# Mutating a nanobody against an ArsR-family regulator

The surface covered by the binder was mostly helical, with nonpolar side chains bordered by charged ones. It belonged to an ArsR-family transcriptional regulator from Pelagibacterium, and the binder was a 117-residue nanobody. All structures and binding effects described here were inferred by computation, not observed.

Target sequence: MDDDSLFRALADPTRRAIFERLASGPSNASGLREGFGISQPAMSQHLGVLVGAGLVRQEREGRFVNYEVDPAGIGRIGNWLRRYQVYWPSRMADLDEVLREMDQ

Starting nanobody: QVQLQESGGGLVQPGGSLRLSCAASGSFSSSMIMGWYRQAPGKQRELVAAIASSGSAGYADSVKGRFTISRDNAKNTVYLQMNSLKPEDTAVYYCTAFSLRVLAEYWGQGTQVTVSS

Predicted starting complex, target first:
Amino acid sequence: MDDDSLFRALADPTRRAIFERLASGPSNASGLREGFGISQPAMSQHLGVLVGAGLVRQEREGRFVNYEVDPAGIGRIGNWLRRYQVYWPSRMADLDEVLREMDQ
Amino acid sequence: QVQLQESGGGLVQPGGSLRLSCAASGSFSSSMIMGWYRQAPGKQRELVAAIASSGSAGYADSVKGRFTISRDNAKNTVYLQMNSLKPEDTAVYYCTAFSLRVLAEYWGQGTQVTVSS
């Protein structure tokens, strides 16, 4: 897992909200979609990015795929945050602005 | 701000057990991931275990099968049950809380665990 993959996973506010929803409980893609007002292909893409970044894991239960957070993934995120903390203009003042600046 | 208060550290013989507790207060949200890091003398901090409010948990390989993390959402408290302790587990253990939504990481002051004959 490289920093580019982690950055891409964190850059989308909707994807971060999906992660936080999964922190409250596992869900399949259809259940998640109801709360986010997005298409099923868009939700599947978000989940794929989160799985590829190691932040969410899949569990098959028969025919269904459930997603749940992988809390061990916070170690990589924490290391990433500590590396970038010195560059933020006002610590955590505007998360979206920080991520936008990093995307440029 | 989130405040984290650890307890339960101490001196124990090899093979023994300890249970760490950490209570969160302040601007804590149940969506935050709670966990434990440890830092041994001369080493970098390492993640030991983490747990979501759903109960989904993850562990470092070095502690799998010996340590169990659990969480009481009603009390905003995380526990680390440490069994089959080894001298290599000697460290300061830090409670953490993490929010992906605001990319914030919060730390307790730490509690010492010493495993010695």

Residues are numbered sequentially along each chain, not by an antibody scheme. At the start, the binder's CDR2 hydrogen-bonded to target Ala23, while CDR1 and CDR3 lay against target Phe19 and Ile74. CDR3 also formed salt bridges with target Glu20 and Arg82.

## A52L

Adding A52L to the binder was predicted to make binding far weaker. In CDR2, Ala52 had rested against target Ala23. The mutant could not be placed reliably, so crowding by the larger leucine was only an inference. The starting design was kept.

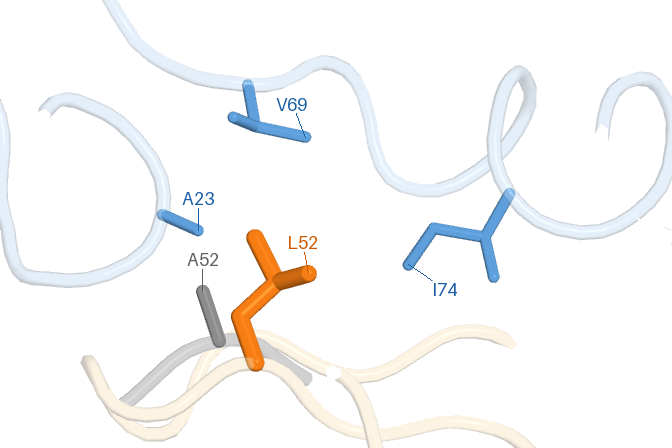
A52L beside target Ala23, Val69 and Ile74, with the old side chain gray, the new one orange and target residues blue. These views use one predicted model apiece and draw its polar contacts as dashes; the discussion ignores those that don't recur across predictions.

## I33V/S99H

The model output for I33V/S99H was impaired binding, and the pair was dropped. In CDR1, the shorter Val33 retained target Ile74 but no longer reached Phe19. In CDR3, His99 hydrogen-bonded to target Glu20, which serine had only grazed, while binder Arg101 lost its backbone bond to that glutamate. Either mutation could have been responsible.

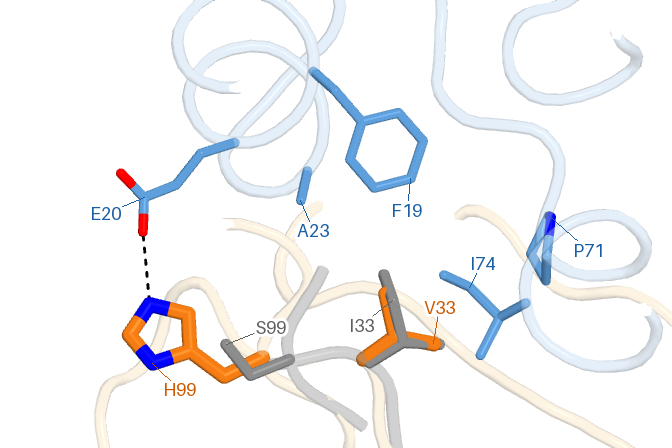
I33V/S99H with target Phe19, Glu20 and Ile74.

## A104M/E105L

The computed effect of A104M/E105L on binding was favorable, making this the best design so far. CDR3 position 105 traded its salt bridge with target Arg82 for packing against Leu81 and Arg82, plus a backbone hydrogen bond to Gln85. Binder Met104 brushed target Leu81 and Gln85, where alanine had brushed Met92, and framework Tyr37 gained hydrogen bonds to target Asn79. Nonpolar cover may have been worth more than the charge pair, although neither mutation was tested alone.

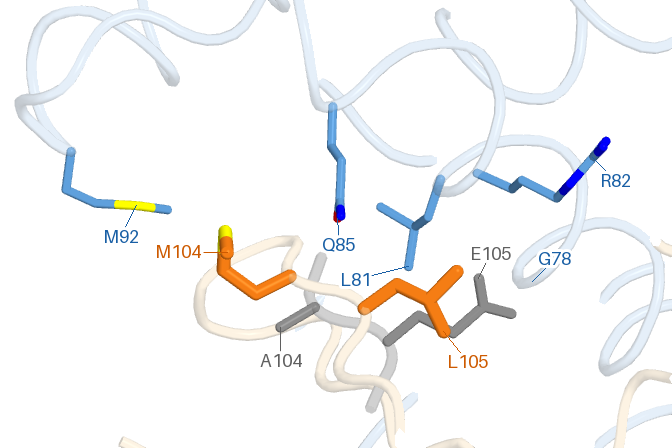
A104M/E105L with target Leu81, Arg82, Gln85 and Met92.

## F98S/L105A

After F98S/L105A, predicted affinity was lower than for the best design so far. In CDR3, Phe98 had covered target Ile74, Ile77, Gly78 and Leu81, a patch that serine hardly reached. Binder Ala105 kept the backbone bond to target Gln85 but lost leucine's packing. Both mutations removed hydrophobic bulk, the likely cost, and neither was kept.

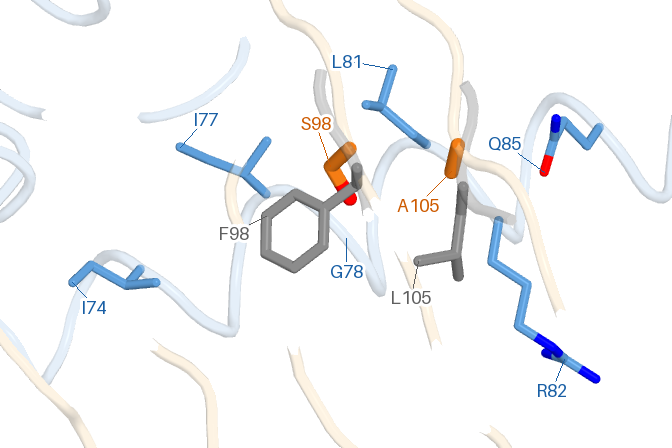
F98S/L105A with target Ile74, Ile77, Leu81 and Arg82.

## S99N/L105R

With S99N/L105R in place, the target was engaged far worse in the model, and the pair was discarded. Binder Asn99 made no lasting contact. Binder Arg105 left target Leu81, Arg82 and Gln85 for Gly78 and the backbone of Ile74, while framework Tyr37 lost its bonds to target Asn79. Together these changes suggested a shifted interface.

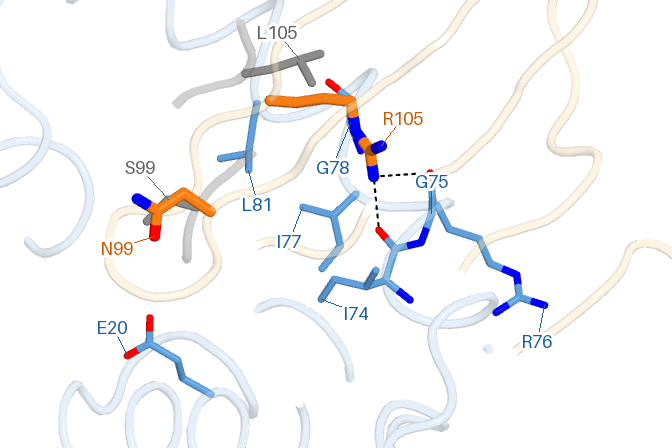
S99N/L105R with target Glu20, Ile74, Gly78 and Leu81.

## S31L/A50I

The S31L/A50I form was predicted to grip the target far less tightly and was set aside. Ser31 in CDR1 had skimmed target Glu20 and Ala23, and Ala50 in CDR2 had skimmed target Ile74. The added bulk may not have fitted, but no dependable structure emerged to show why.

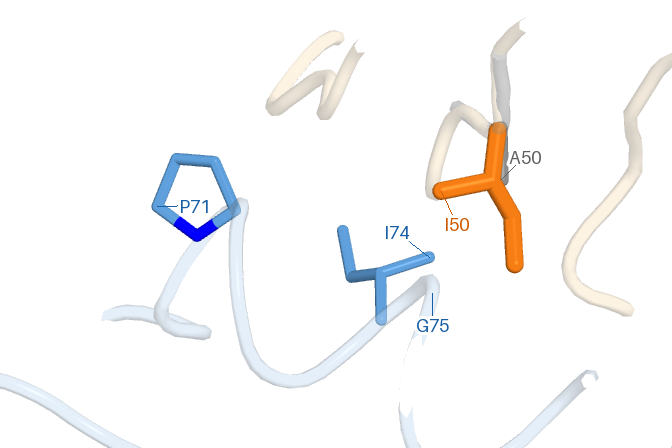
A50I, laid onto the earlier design's pose, with target Pro71, Ile74 and Gly75.

## S99L

Adding S99L was computed to weaken binding, so serine stayed. Binder Leu99 lost the faint contact with target Glu20, and binder Ser54 lost a hydrogen bond to the backbone of target Ala23. Leucine found nothing to pack against, and the small serine may have better supported the shape of CDR3.

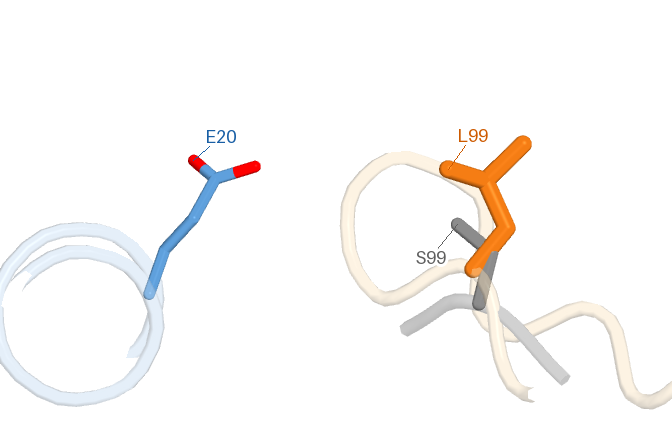
S99L with target Glu20.

## A52V/G58F

For A52V/G58F, the model returned improved binding, and both mutations joined A104M/E105L in the best design so far. In CDR2, Val52 kept target Ala23 and also reached Ile74. Binder Phe58 spread over target Pro71, Ile74 and Gly75, where glycine had scarcely met Pro71. This packing apparently outweighed the loss of binder Tyr37's bonds to target Asn79, though the credit could not be divided. Valine, being shorter than leucine, may have fitted a limited space at position 52.

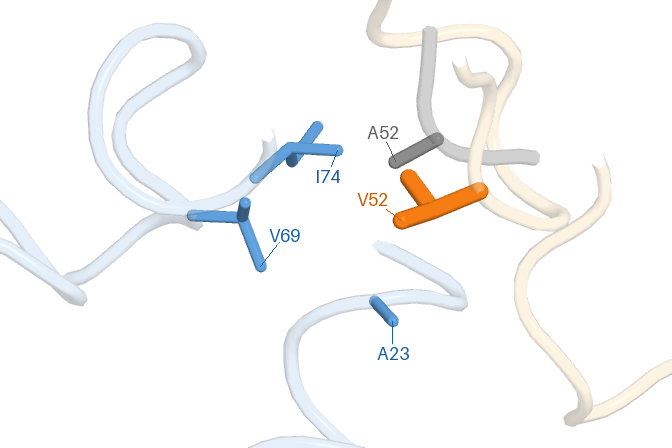
A52V with target Ala23, Val69 and Ile74.

## V102I

The predicted effect of V102I was roughly neutral, and valine was retained. This CDR3 position had lacked a stable target contact, and the extra carbon brought it only to the edge of target Met92, probably burying little surface.

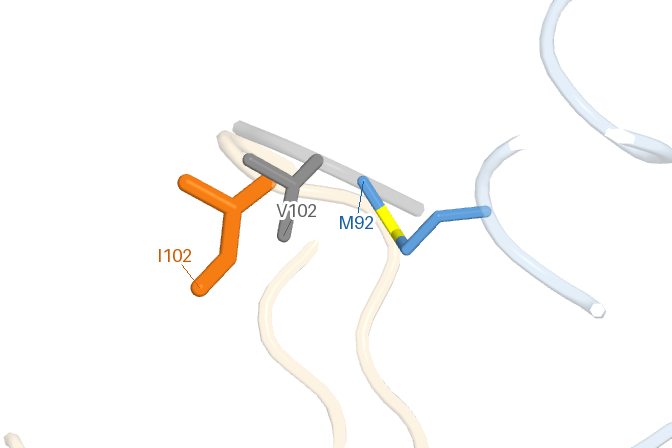
V102I with target Met92.

## L103F

After L103F, computed affinity was about the same, and leucine stayed. In CDR3, Leu103 had leaned on target Arg16, and the aromatic ring added Trp80, Met92 and Leu95. The contacts did not explain why this wider reach brought no gain.

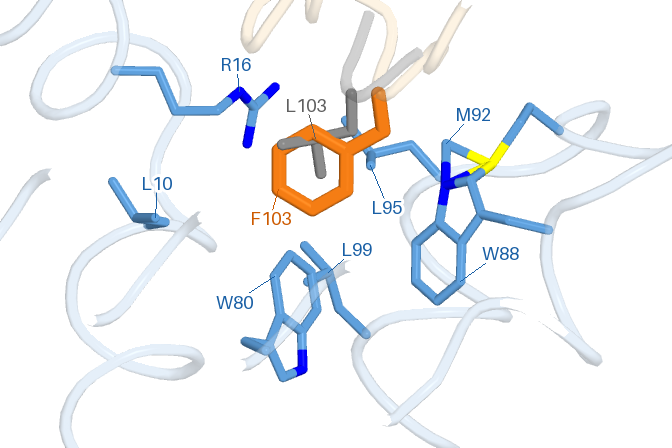
L103F with target Arg16, Trp80, Met92 and Leu95.

## S31T/L105R

With S31T/L105R in place, modelled engagement was worse than for the best design so far, which stood. Binder Thr31 grazed target Glu20 as serine had, and binder Arg105 lay against target Leu81 as leucine had. The contacts left the decline unexplained, though a positive charge near target Arg82 may have been unfavorable.

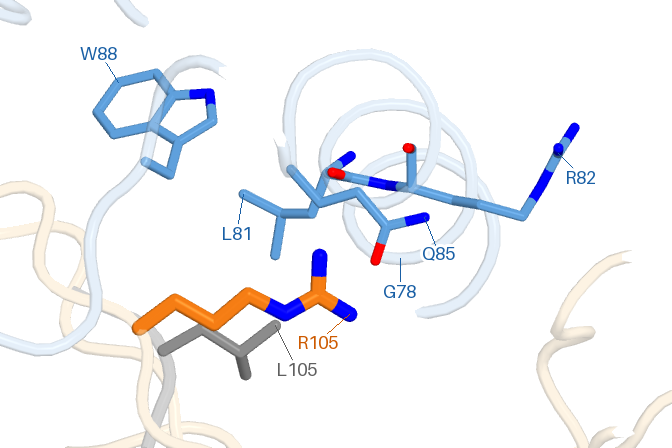
L105R with target Leu81, Arg82 and Gln85.

## S31R

The S31R form was expected to hold the target about as tightly and was not adopted. Like serine, binder Arg31 made only glancing contact with target Glu20, and it also brushed Arg21. No salt bridge formed despite the nearby opposite charge.

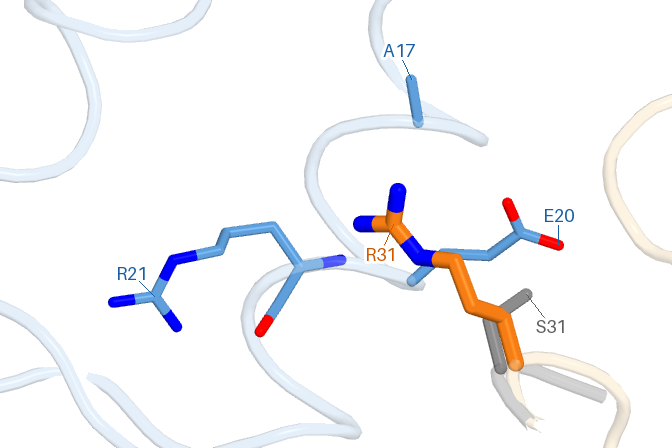
S31R with target Ala17, Glu20 and Arg21.

## F58E

Adding F58E was predicted to make little difference to binding, so phenylalanine remained. Binder Glu58 still met target Pro71, added Ala72, and replaced the ring's packing on Ile74 and Gly75 with hydrogen bonds to their backbone. A carboxylate suits the free amide groups at the start of a helix, which may have offset the lost packing.

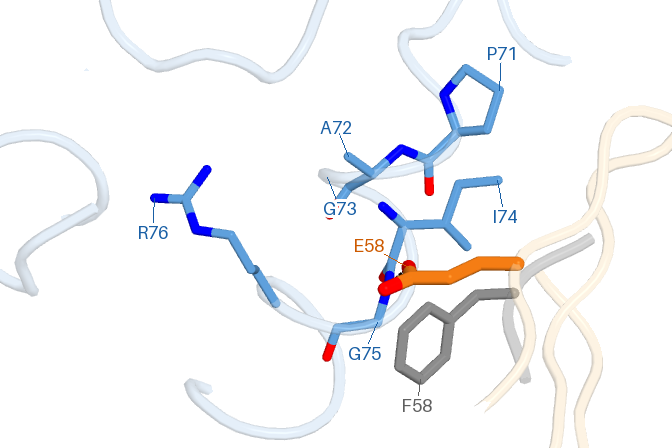
F58E with target Pro71, Ala72, Ile74 and Gly75.

## L100V

The model output for L100V was improved binding, and the mutation was carried into the best design so far. In CDR3, Leu100 had lain against target Phe19 and Glu20, with a backbone bond to Arg16. Valine instead nestled against Arg16, Phe19 and Ile77. Binder Arg101 gained a salt bridge with target Glu20, and binder Ile33 and Val102 settled onto target Ile74 and Met92, respectively. The shorter side chain seemed to let its neighbors seat more closely.

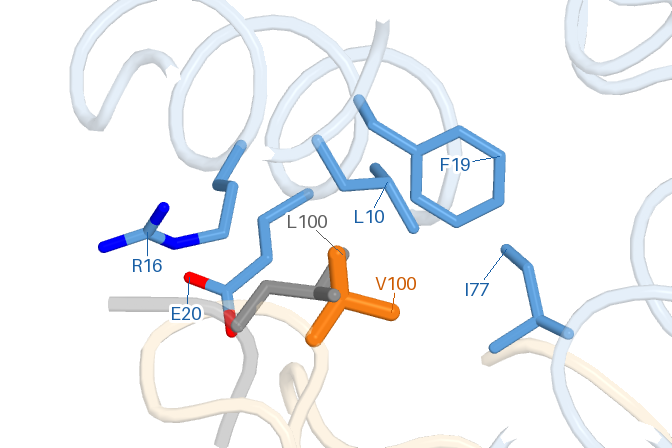
L100V with target Arg16, Phe19, Glu20 and Ile77.

## V102I alongside Val100

The computed effect of V102I was again about neutral, and it was left out. Binder Val102 now rested on target Met92, whereas isoleucine only skirted Met92 and Leu95. Binder Arg101 lost its backbone bond to target Glu20, without evident cost.

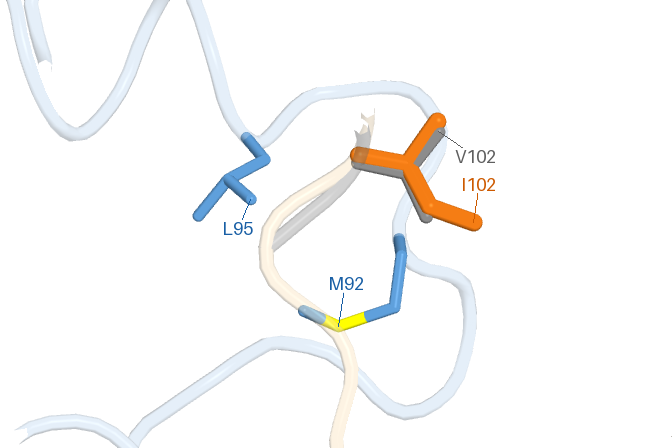
V102I with target Met92 and Leu95.

## S54L/S56K

After S54L/S56K, predicted affinity was lower, and both CDR2 serines were kept. Binder Leu54 preserved the backbone pairing with target Ala23 and touched Ser24 and Gly25, but lacked the hydroxyl that had also bonded to Ala23. Binder Lys56, replacing a serine that grazed target Ile74, formed a salt bridge with Glu68 but approached the positive Arg57. The lost bond or that repulsion could have outweighed the gains.

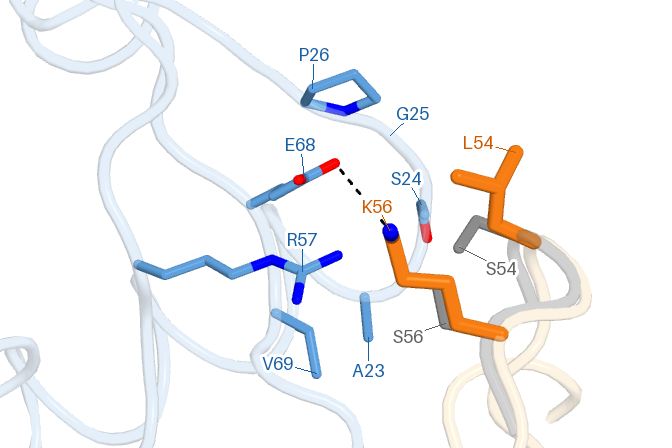
S54L/S56K with target Ala23, Ser24, Arg57 and Glu68.

## V100D/L105R

With V100D/L105R in place, the target was predicted to be engaged far worse, and the pair was rejected. Binder Val100 had sat against target Arg16, Phe19 and Ile77, and binder Leu105 against target Leu81 and Arg82. The mutant had no trustworthy placement. Charges in these largely nonpolar contacts would plausibly be costly to strip of water.

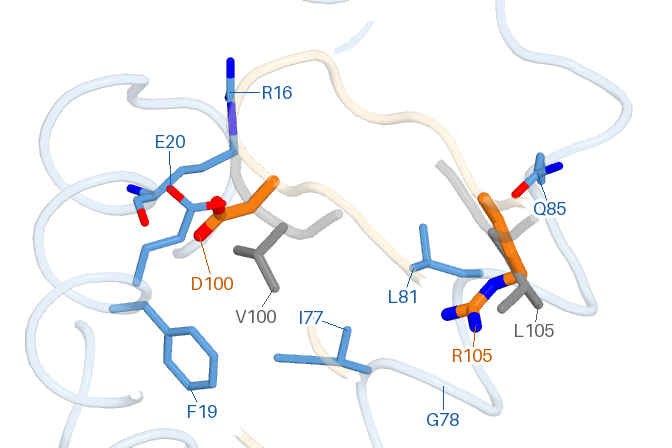
V100D/L105R, laid onto the earlier design's pose, with target Arg16, Phe19, Ile77 and Leu81.

## The resulting design

The overall best carried A52V/G58F/L100V/A104M/E105L. It was predicted to bind far better than the starting nanobody, with a confidently modelled interface.

Final sequence: QVQLQESGGGLVQPGGSLRLSCAASGSFSSSMIMGWYRQAPGKQRELVAAIVSSGSAFYADSVKGRFTISRDNAKNTVYLQMNSLKPEDTAVYYCTAFSVRVLMLYWGQGTQVTVSS

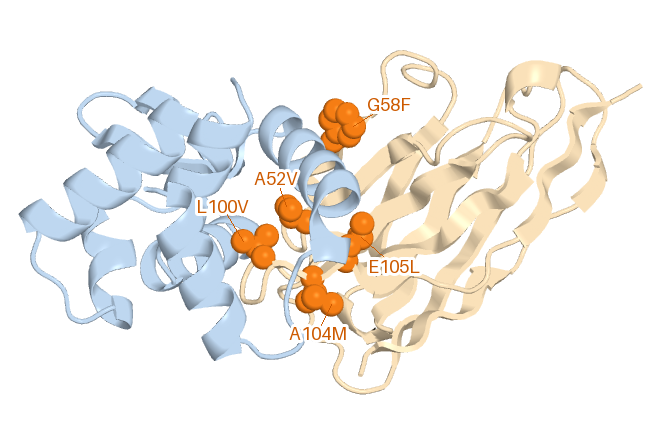
The final complex, with the target pale blue, the binder pale orange and side chains that differ from the start as orange spheres.

## What this target wants from a binder

The predictions favored a CDR3 with well-fitted nonpolar side chains: compact Val100 against target Phe19 and Ile77, leucine or phenylalanine at 103 near target Trp80 and Leu95, and Leu105 across target Leu81 and Arg82. Binder Ile33, Val52 and Phe98 extended this cover, although their support, like that for Leu105, came from paired mutations. Binder position 58 accepted either a ring for packing or a carboxylate for backbone bonds. The favored design also held polar anchors, from binder Ser53 and Ser54 to target Ala23 and from binder Arg101 to target Glu20.

The predictions disfavored leucine at binder positions 52 and 99. They also disfavored pairs that shrank 33 or 98, enlarged 50, replaced the serines at 54 and 56, or put aspartate at 100 or arginine at 105. Extra bulk alone at 31, 102 or 103 brought no predicted benefit, suggesting that fit mattered more than size on this surface.